# A nanobody against a DUF2695 domain protein

The target was a DUF2695 domain-containing protein from Pseudonocardiaceae.

Target sequence: MSQDKARRKQLREAHKAAERDRRIALCPLTEQELADLVADLEAAVELHGCDHSTRFAEVWAAAHGRDWADLDEGLAELGGYCDCEISVNCDPDTVFGR

Starting nanobody, numbered sequentially along the chain: DVQLVESGGGSVQAGGSLRLSCAASGRTLDDYTMAWFRQAPGKEREFVVAIRWSSGRTSYADSVKGRFTISVDNAKDTVYLQMNSLKPEDTAVYYCAAYRRRRGGIPGESYWGLGTQVTVSS

All structures and outcomes here came from computed predictions, not from measurements.

## Design 1: positions 101, 102 and 108

With R to V at position 101, R to N at position 102 and G to H at position 108, the complex was predicted to form far less readily, and the baseline remained the starting nanobody. In CDR3, R101 had hydrogen-bonded to the backbone of target E73, R102 had formed a salt bridge with target E77, and G108 had grazed target R22. The variant could not be placed reliably, and no single mutation could be blamed.

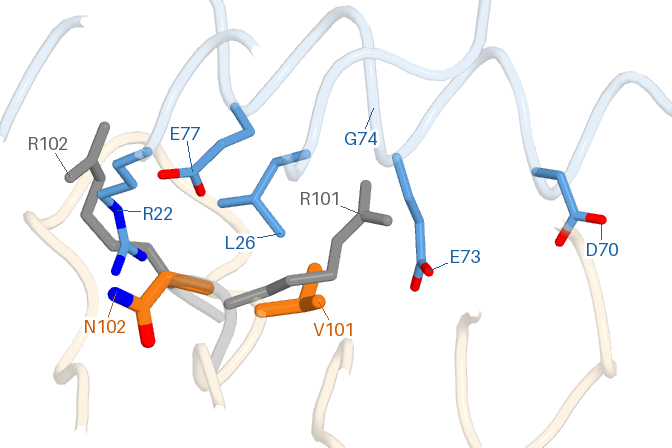
R to V at position 101 and R to N at position 102, overlaid on the baseline pose near target E73 and E77, with old side chains gray, new ones orange and target residues blue. These views use one predicted model apiece and draw its polar contacts as dashes; the description keeps to bonds found in a majority of the models.

## Design 2: positions 33, 99 and 103

T to S at position 33, Y to F at position 99 and R to N at position 103 yielded a looser predicted binder and were dropped. In CDR1, T33 had rested against target L26, which the smaller serine only brushed. In CDR3, F99 kept the tyrosine's contacts with target R22, A25 and L26 and added D21, while position 103 made no lasting contact either way. Thinner packing at position 33 was a possible, unisolated cause.

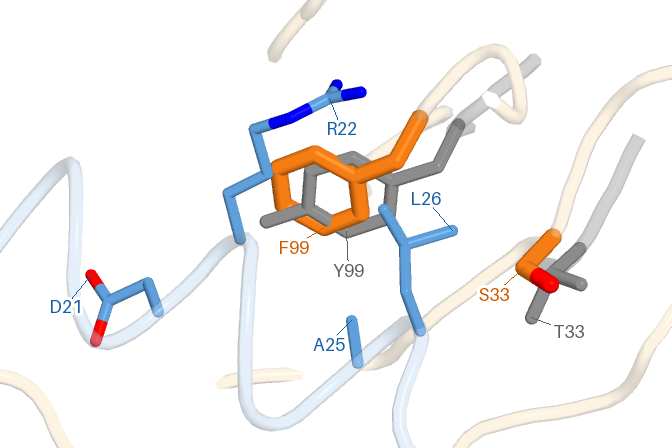
T to S at position 33 and Y to F at position 99, with target D21, R22, A25 and L26.

## Design 3: position 33

After T to V at position 33, the modelled binder held the target more loosely, so threonine stayed. Valine has a similar shape and still lay against target L26. Binder R52 gained contacts with target L26 and P28 but lost its salt bridge to E73, and binder E44 and S110 lost their links to target R20 and R22. The cost seemed to arise away from the mutation.

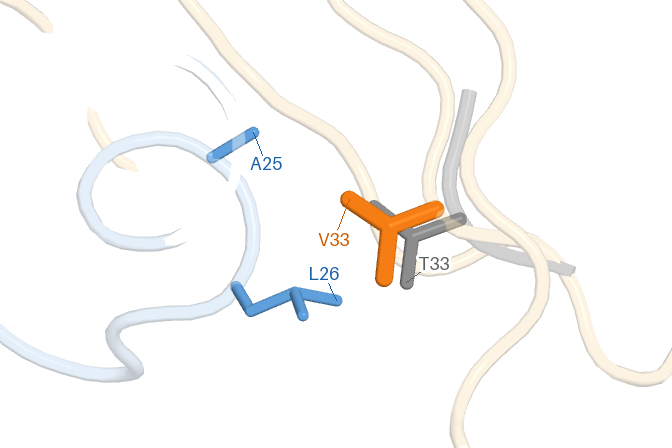
T to V at position 33, beside target A25 and L26.

## Design 4: positions 101 and 102

With R to P at position 101 and R to N at position 102 in place, the binder was predicted to underperform the baseline badly and was set aside. No dependable pose emerged. As in design 1, the arginines facing target E73 and E77 were both removed. The shared N102 was a suspect, but it was never tried alone.

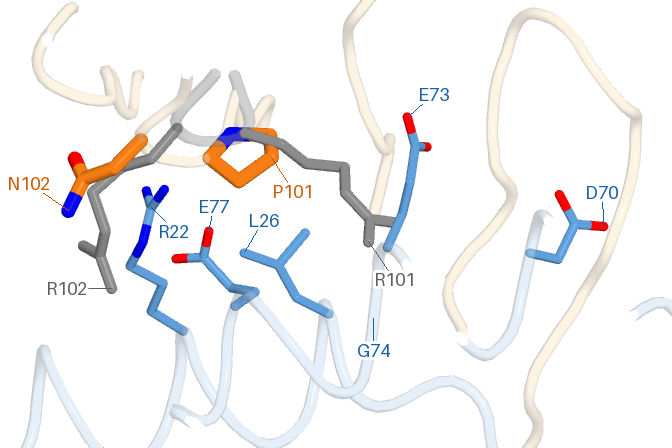
R to P at position 101 and R to N at position 102, overlaid on the baseline pose near target E73 and E77.

## Design 5: position 110

Judged against the baseline, the variant with S to Y at position 110 had a far looser predicted hold and was discarded. This CDR3 serine had hydrogen-bonded to target R22. The much larger ring may not have fitted the loop as it then stood, but without a trustworthy pose the cause remained open.

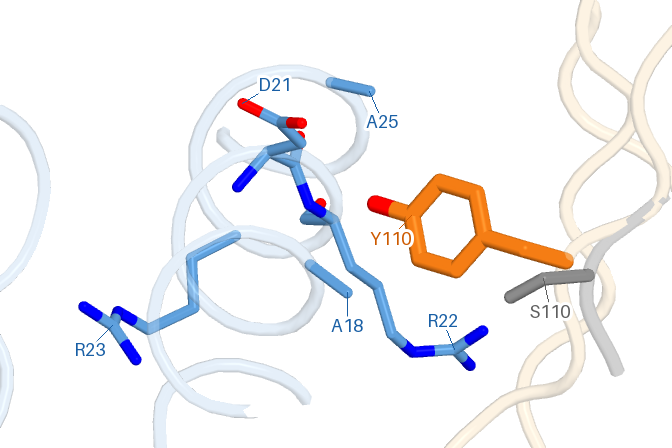
S to Y at position 110, overlaid on the baseline pose near target A18, D21 and R22.

## Design 6: position 57

With R to E at position 57, the complex was expected to form far less readily, and the baseline stood. In CDR2, R57 had formed a salt bridge with target D70 while lying close to the like charge of target R66. The variant had no reliable pose. Glutamate might have suited R66, but repulsion from D70 plausibly outweighed that.

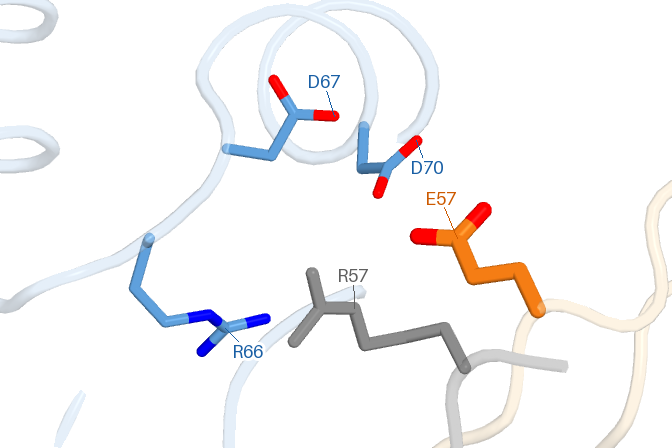
R to E at position 57, near target R66, D67 and D70.

## Design 7: positions 52, 99 and 100

R to N at position 52, Y to L at position 99 and R to L at position 100 yielded a binder predicted to be about equivalent to the baseline, which was retained. In CDR2, salt bridges from R52 to target D70 and E73 gave way to a hydrogen bond with E73. L99 reached only target L26. L100 preserved the hydrogen bond to target R22, which came from the binder's backbone and needed no arginine. New packing of binder R57 against target D70, and W112 against target D21, may have offset the losses.

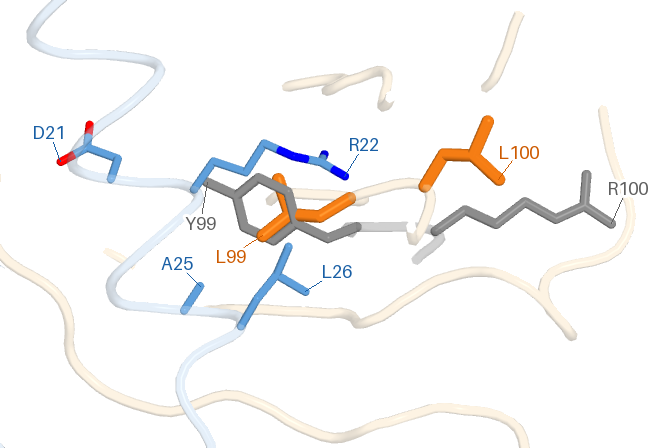
Y to L at position 99 and R to L at position 100, with target D21, R22, A25 and L26.

## Design 8: positions 57 and 101

After R to S at position 57 and R to A at position 101, the modelled binder held the target more tightly and became the baseline. S57 hydrogen-bonded to target D70, as did binder S55, and no longer placed a positive charge near target R66. A101 still touched target E73, though without the arginine's hydrogen bond. Small neutral side chains apparently served this acidic patch well, but the credit belonged to the pair.

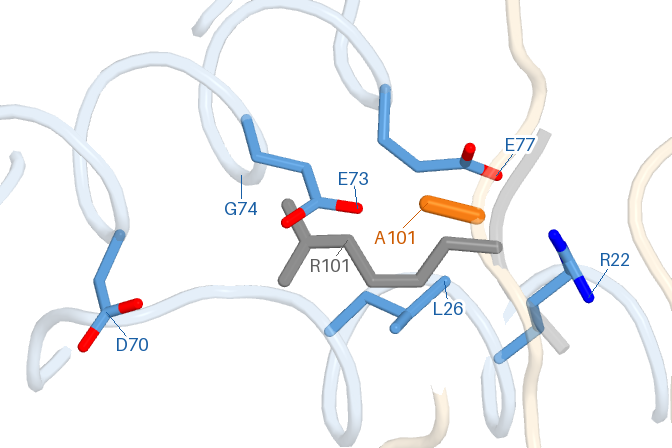
R to A at position 101, with target L26, E73 and E77.

## Design 9: positions 54, 99 and 102

With S to R at position 54, Y to F at position 99 and R to P at position 102 in place, the binder was predicted to outbind the baseline, and all were carried forward. Position 54, in CDR2, stayed clear of the target. F99 lay along target D21, R22 and A25, leaving L26. P102 gave up the salt bridge to target E77 but also removed a like charge beside target R22, which may have helped. Binder R52 switched its salt bridge from target D70 to E77, and A101 also settled against E77.

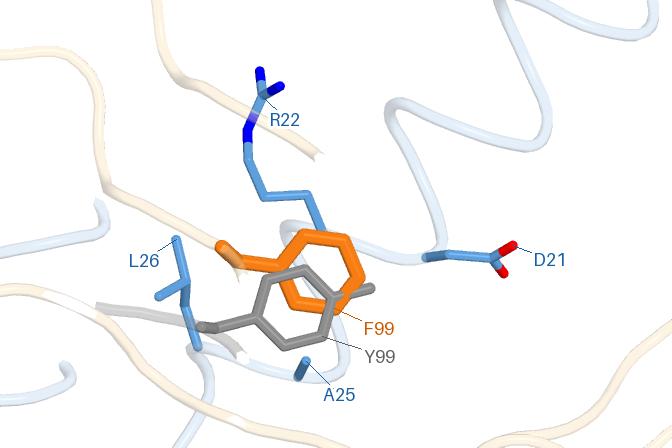
Y to F at position 99, with target D21, R22, A25 and L26.

## Design 10: position 99

Judged against the new baseline, the variant with F to Y at position 99 had a far looser predicted hold, so phenylalanine stayed. Restoring the hydroxyl alone left no credible pose. Tyrosine had been accommodated earlier, which suggested that the remodelled interface held the ring against the target's D21 to A25 stretch with no room or partner for that polar group.

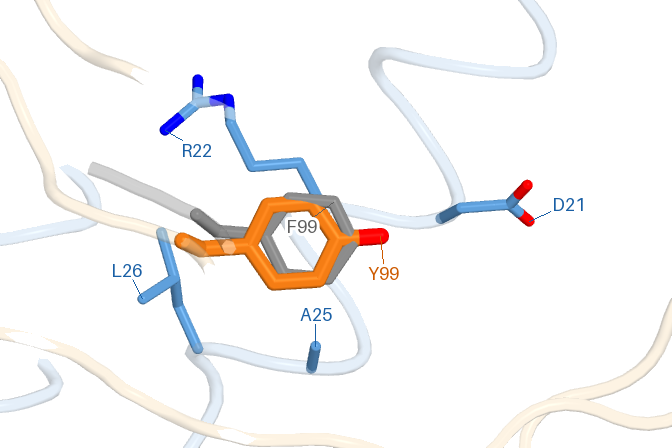
F to Y at position 99, near target D21, R22 and A25.

## Design 11: position 52

With R to I at position 52, the complex was predicted to form far less readily, and arginine was kept. R52 had hydrogen-bonded to the backbone of target L26, lain against E73 and paired with E77. Isoleucine could supply neither polar interaction, and the variant could not be positioned with confidence. Asparagine had been tolerated in design 7, but it could hydrogen-bond, and R102 had then been available to E77.

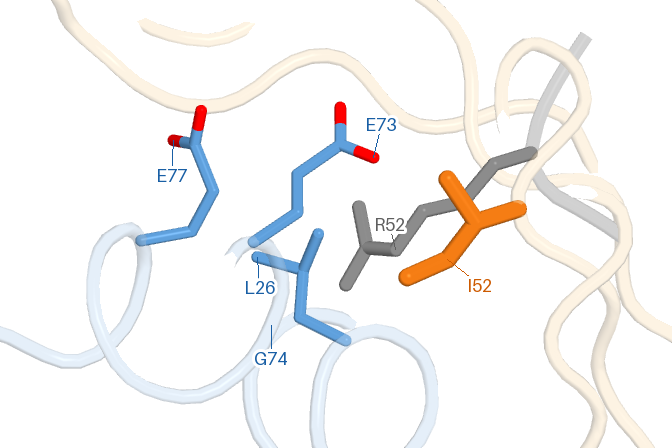
R to I at position 52, near target L26, E73 and E77.

## Design 12: position 33

T to V at position 33, applied to this baseline, yielded a tighter predicted binder and was adopted. Valine contacted target A25 as well as L26, and binder A101 also reached L26, although S55 lost a hydrogen bond to target E73. A methyl in place of a hydroxyl suited this nonpolar patch. The same mutation had hurt in design 3, so its benefit apparently depended on the intervening changes.

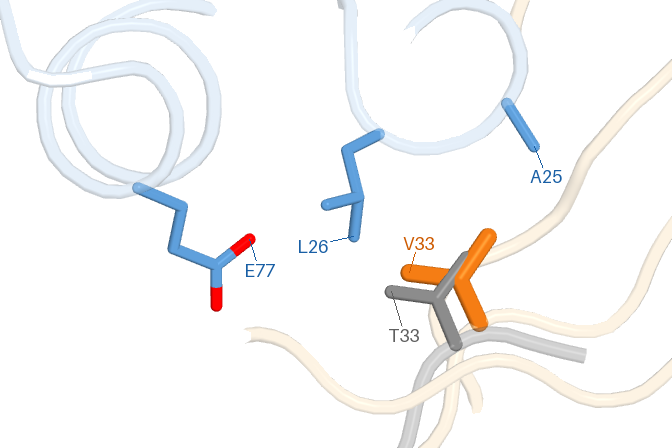
T to V at position 33, with target A25, L26 and E77.

## Design 13: position 110

After S to Y at position 110, the modelled binder held the target more tightly and became the baseline. Tyrosine gave up the serine's hydrogen bond to target R22 and reached along the helix, lying against A18 and H15 and hydrogen-bonding to H15. The backbone of binder G108 and E109 engaged R22 instead. The contrast with design 5 suggested that the altered neighbours now let the ring fit.

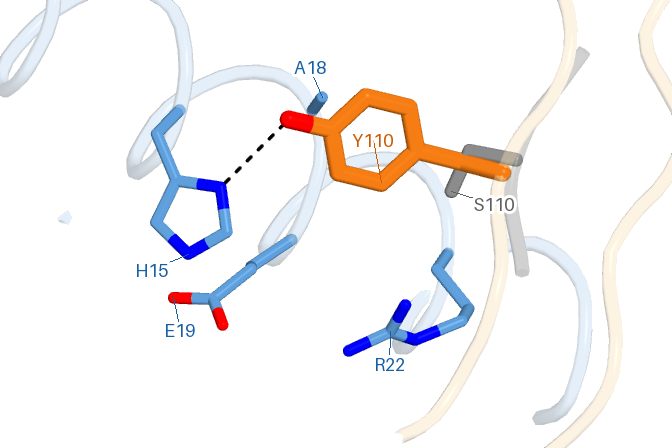
S to Y at position 110, with target H15, A18, E19 and R22.

## Design 14: position 110

With Y to D at position 110 in place, the binder was predicted to underperform the baseline, and tyrosine stayed. Aspartate formed a salt bridge with target R22, but the contacts with H15 and A18 vanished, as did the backbone hydrogen bonds from binder G108 and E109. The charge pair seemed a poor exchange for that broader fit.

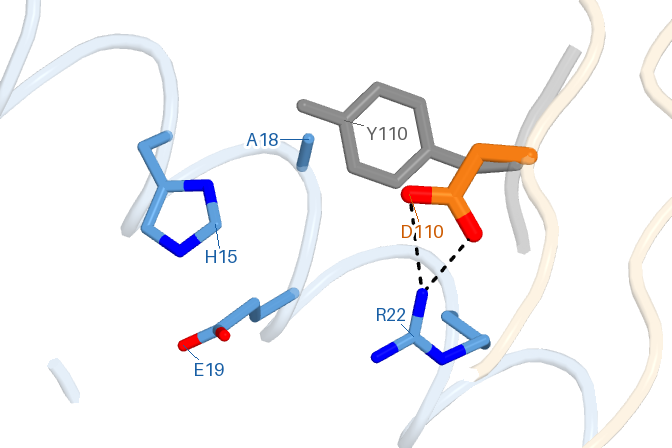
Y to D at position 110, with target H15, A18, E19 and R22.

## Design 15: positions 52, 99 and 100

Judged against the baseline, the variant with R to S at position 52, F to G at position 99 and R to M at position 100 had a far looser predicted hold and was dropped. The binder moved to a different pose, in which S52 had no lasting partner and G99 and M100 only skimmed the target near A63. R100 had scarcely been engaged, so losing the polar anchor at 52 and the ring at 99 was the likelier cause.

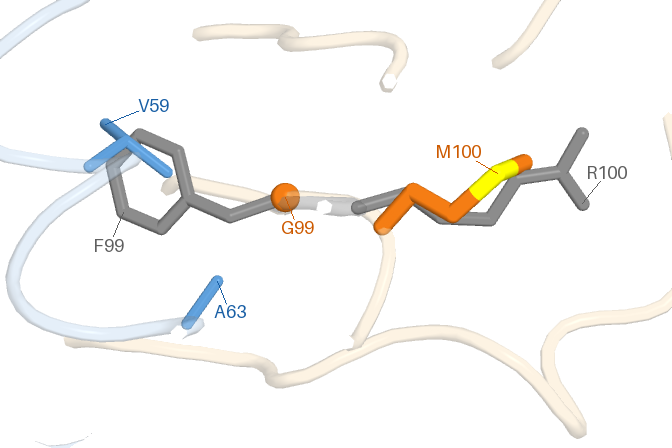
F to G at position 99 and R to M at position 100, with the earlier binder overlaid, near target V59 and A63.

## Design 16: positions 33 and 110

With V to S at position 33 and Y to E at position 110, the complex was expected to form far less readily, and the baseline stood. No reliable pose was found. Both mutations put polar groups where valine had covered target A25 and L26 and tyrosine had covered H15 and A18. The result echoed designs 2 and 14 without separating the effects.

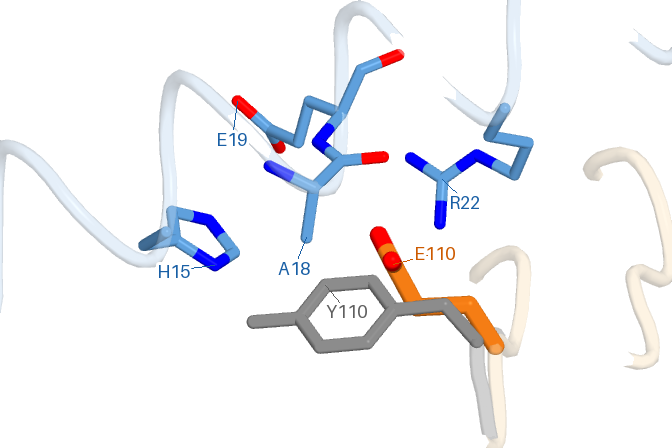
Y to E at position 110, overlaid on the baseline pose near target H15, A18, E19 and R22.

## Design 17: position 54

R to H at position 54 yielded a binder predicted to be about equivalent to the baseline, so arginine remained. Histidine leaned against target E73 and hydrogen-bonded to it, whereas arginine had made no persistent contact. The added interaction brought no evident gain, perhaps because binder R52 already engaged that glutamate.

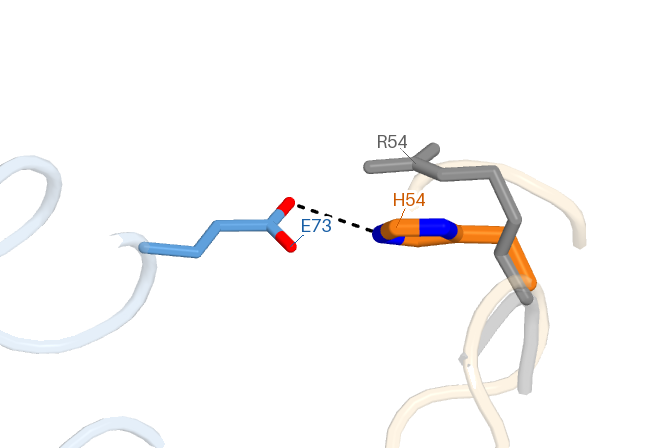
R to H at position 54, beside target E73.

## Design 18: positions 52, 57 and 110

After R to K at position 52, S to R at position 57 and Y to H at position 110, the modelled binder held the target far more loosely and was not kept. Its pose was uncertain. Lysine preserved the charge but lacked the broad guanidinium group that had linked target L26, E73 and E77. R57 may have revived repulsion from target R66, and histidine offered less reach toward target H15. Any of these could have contributed.

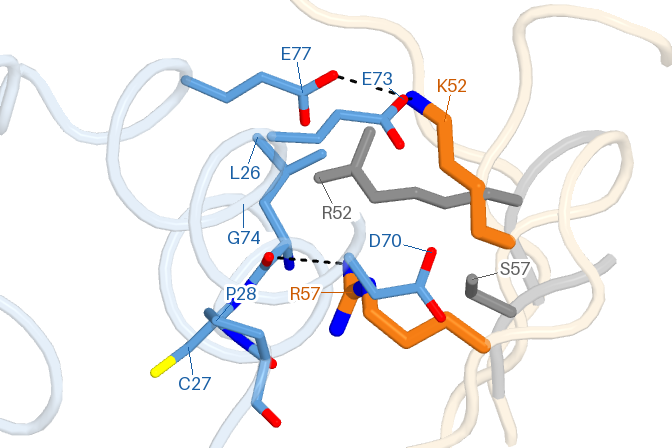
R to K at position 52 and S to R at position 57, near target L26, D70, E73 and E77.

## The final design

Design 13 was the best overall, with a confidently modelled interface and far stronger predicted binding than the start. It carried V33, R54, S57, F99, A101, P102 and Y110.

Final sequence: DVQLVESGGGSVQAGGSLRLSCAASGRTLDDYVMAWFRQAPGKEREFVVAIRWRSGSTSYADSVKGRFTISVDNAKDTVYLQMNSLKPEDTAVYYCAAFRAPRGGIPGEYYWGLGTQVTVSS

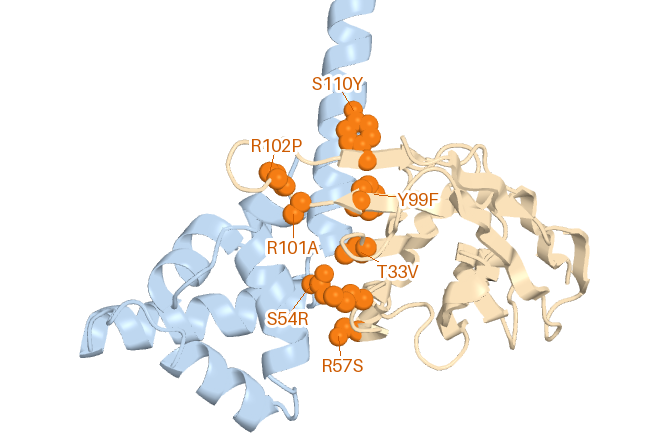
The whole final complex, with the target pale blue, the binder pale orange and side chains that differ from the start as orange spheres.

## What the target wanted

The predictions favored close, largely nonpolar coverage of the target helix from H15 to L26. On the binder, this meant valine at 33 and alanine at 101 against L26, phenylalanine at 99 over D21 to A25, and tyrosine at 110 reaching H15 and A18. Framework F37, F47 and W112 completed the surface, and R45 paired with target D21. Target R22 was served by the CDR3 backbone.

At the target's acidic patch, the predictions favored arginine at binder position 52 for E73 and E77, with a small hydrogen-bonding serine at 57 for D70. The arginines at 101 and 102 proved replaceable by alanine and proline, and position 54 accepted arginine or histidine.

They disfavored acidic side chains at 57 and 110, a nonpolar residue at 52 and, in the remodelled interface, a hydroxyl on the ring at 99. V33 and Y110 were favored only after CDR2 and CDR3 had changed, so a mutation rejected on one baseline deserved another look on the next.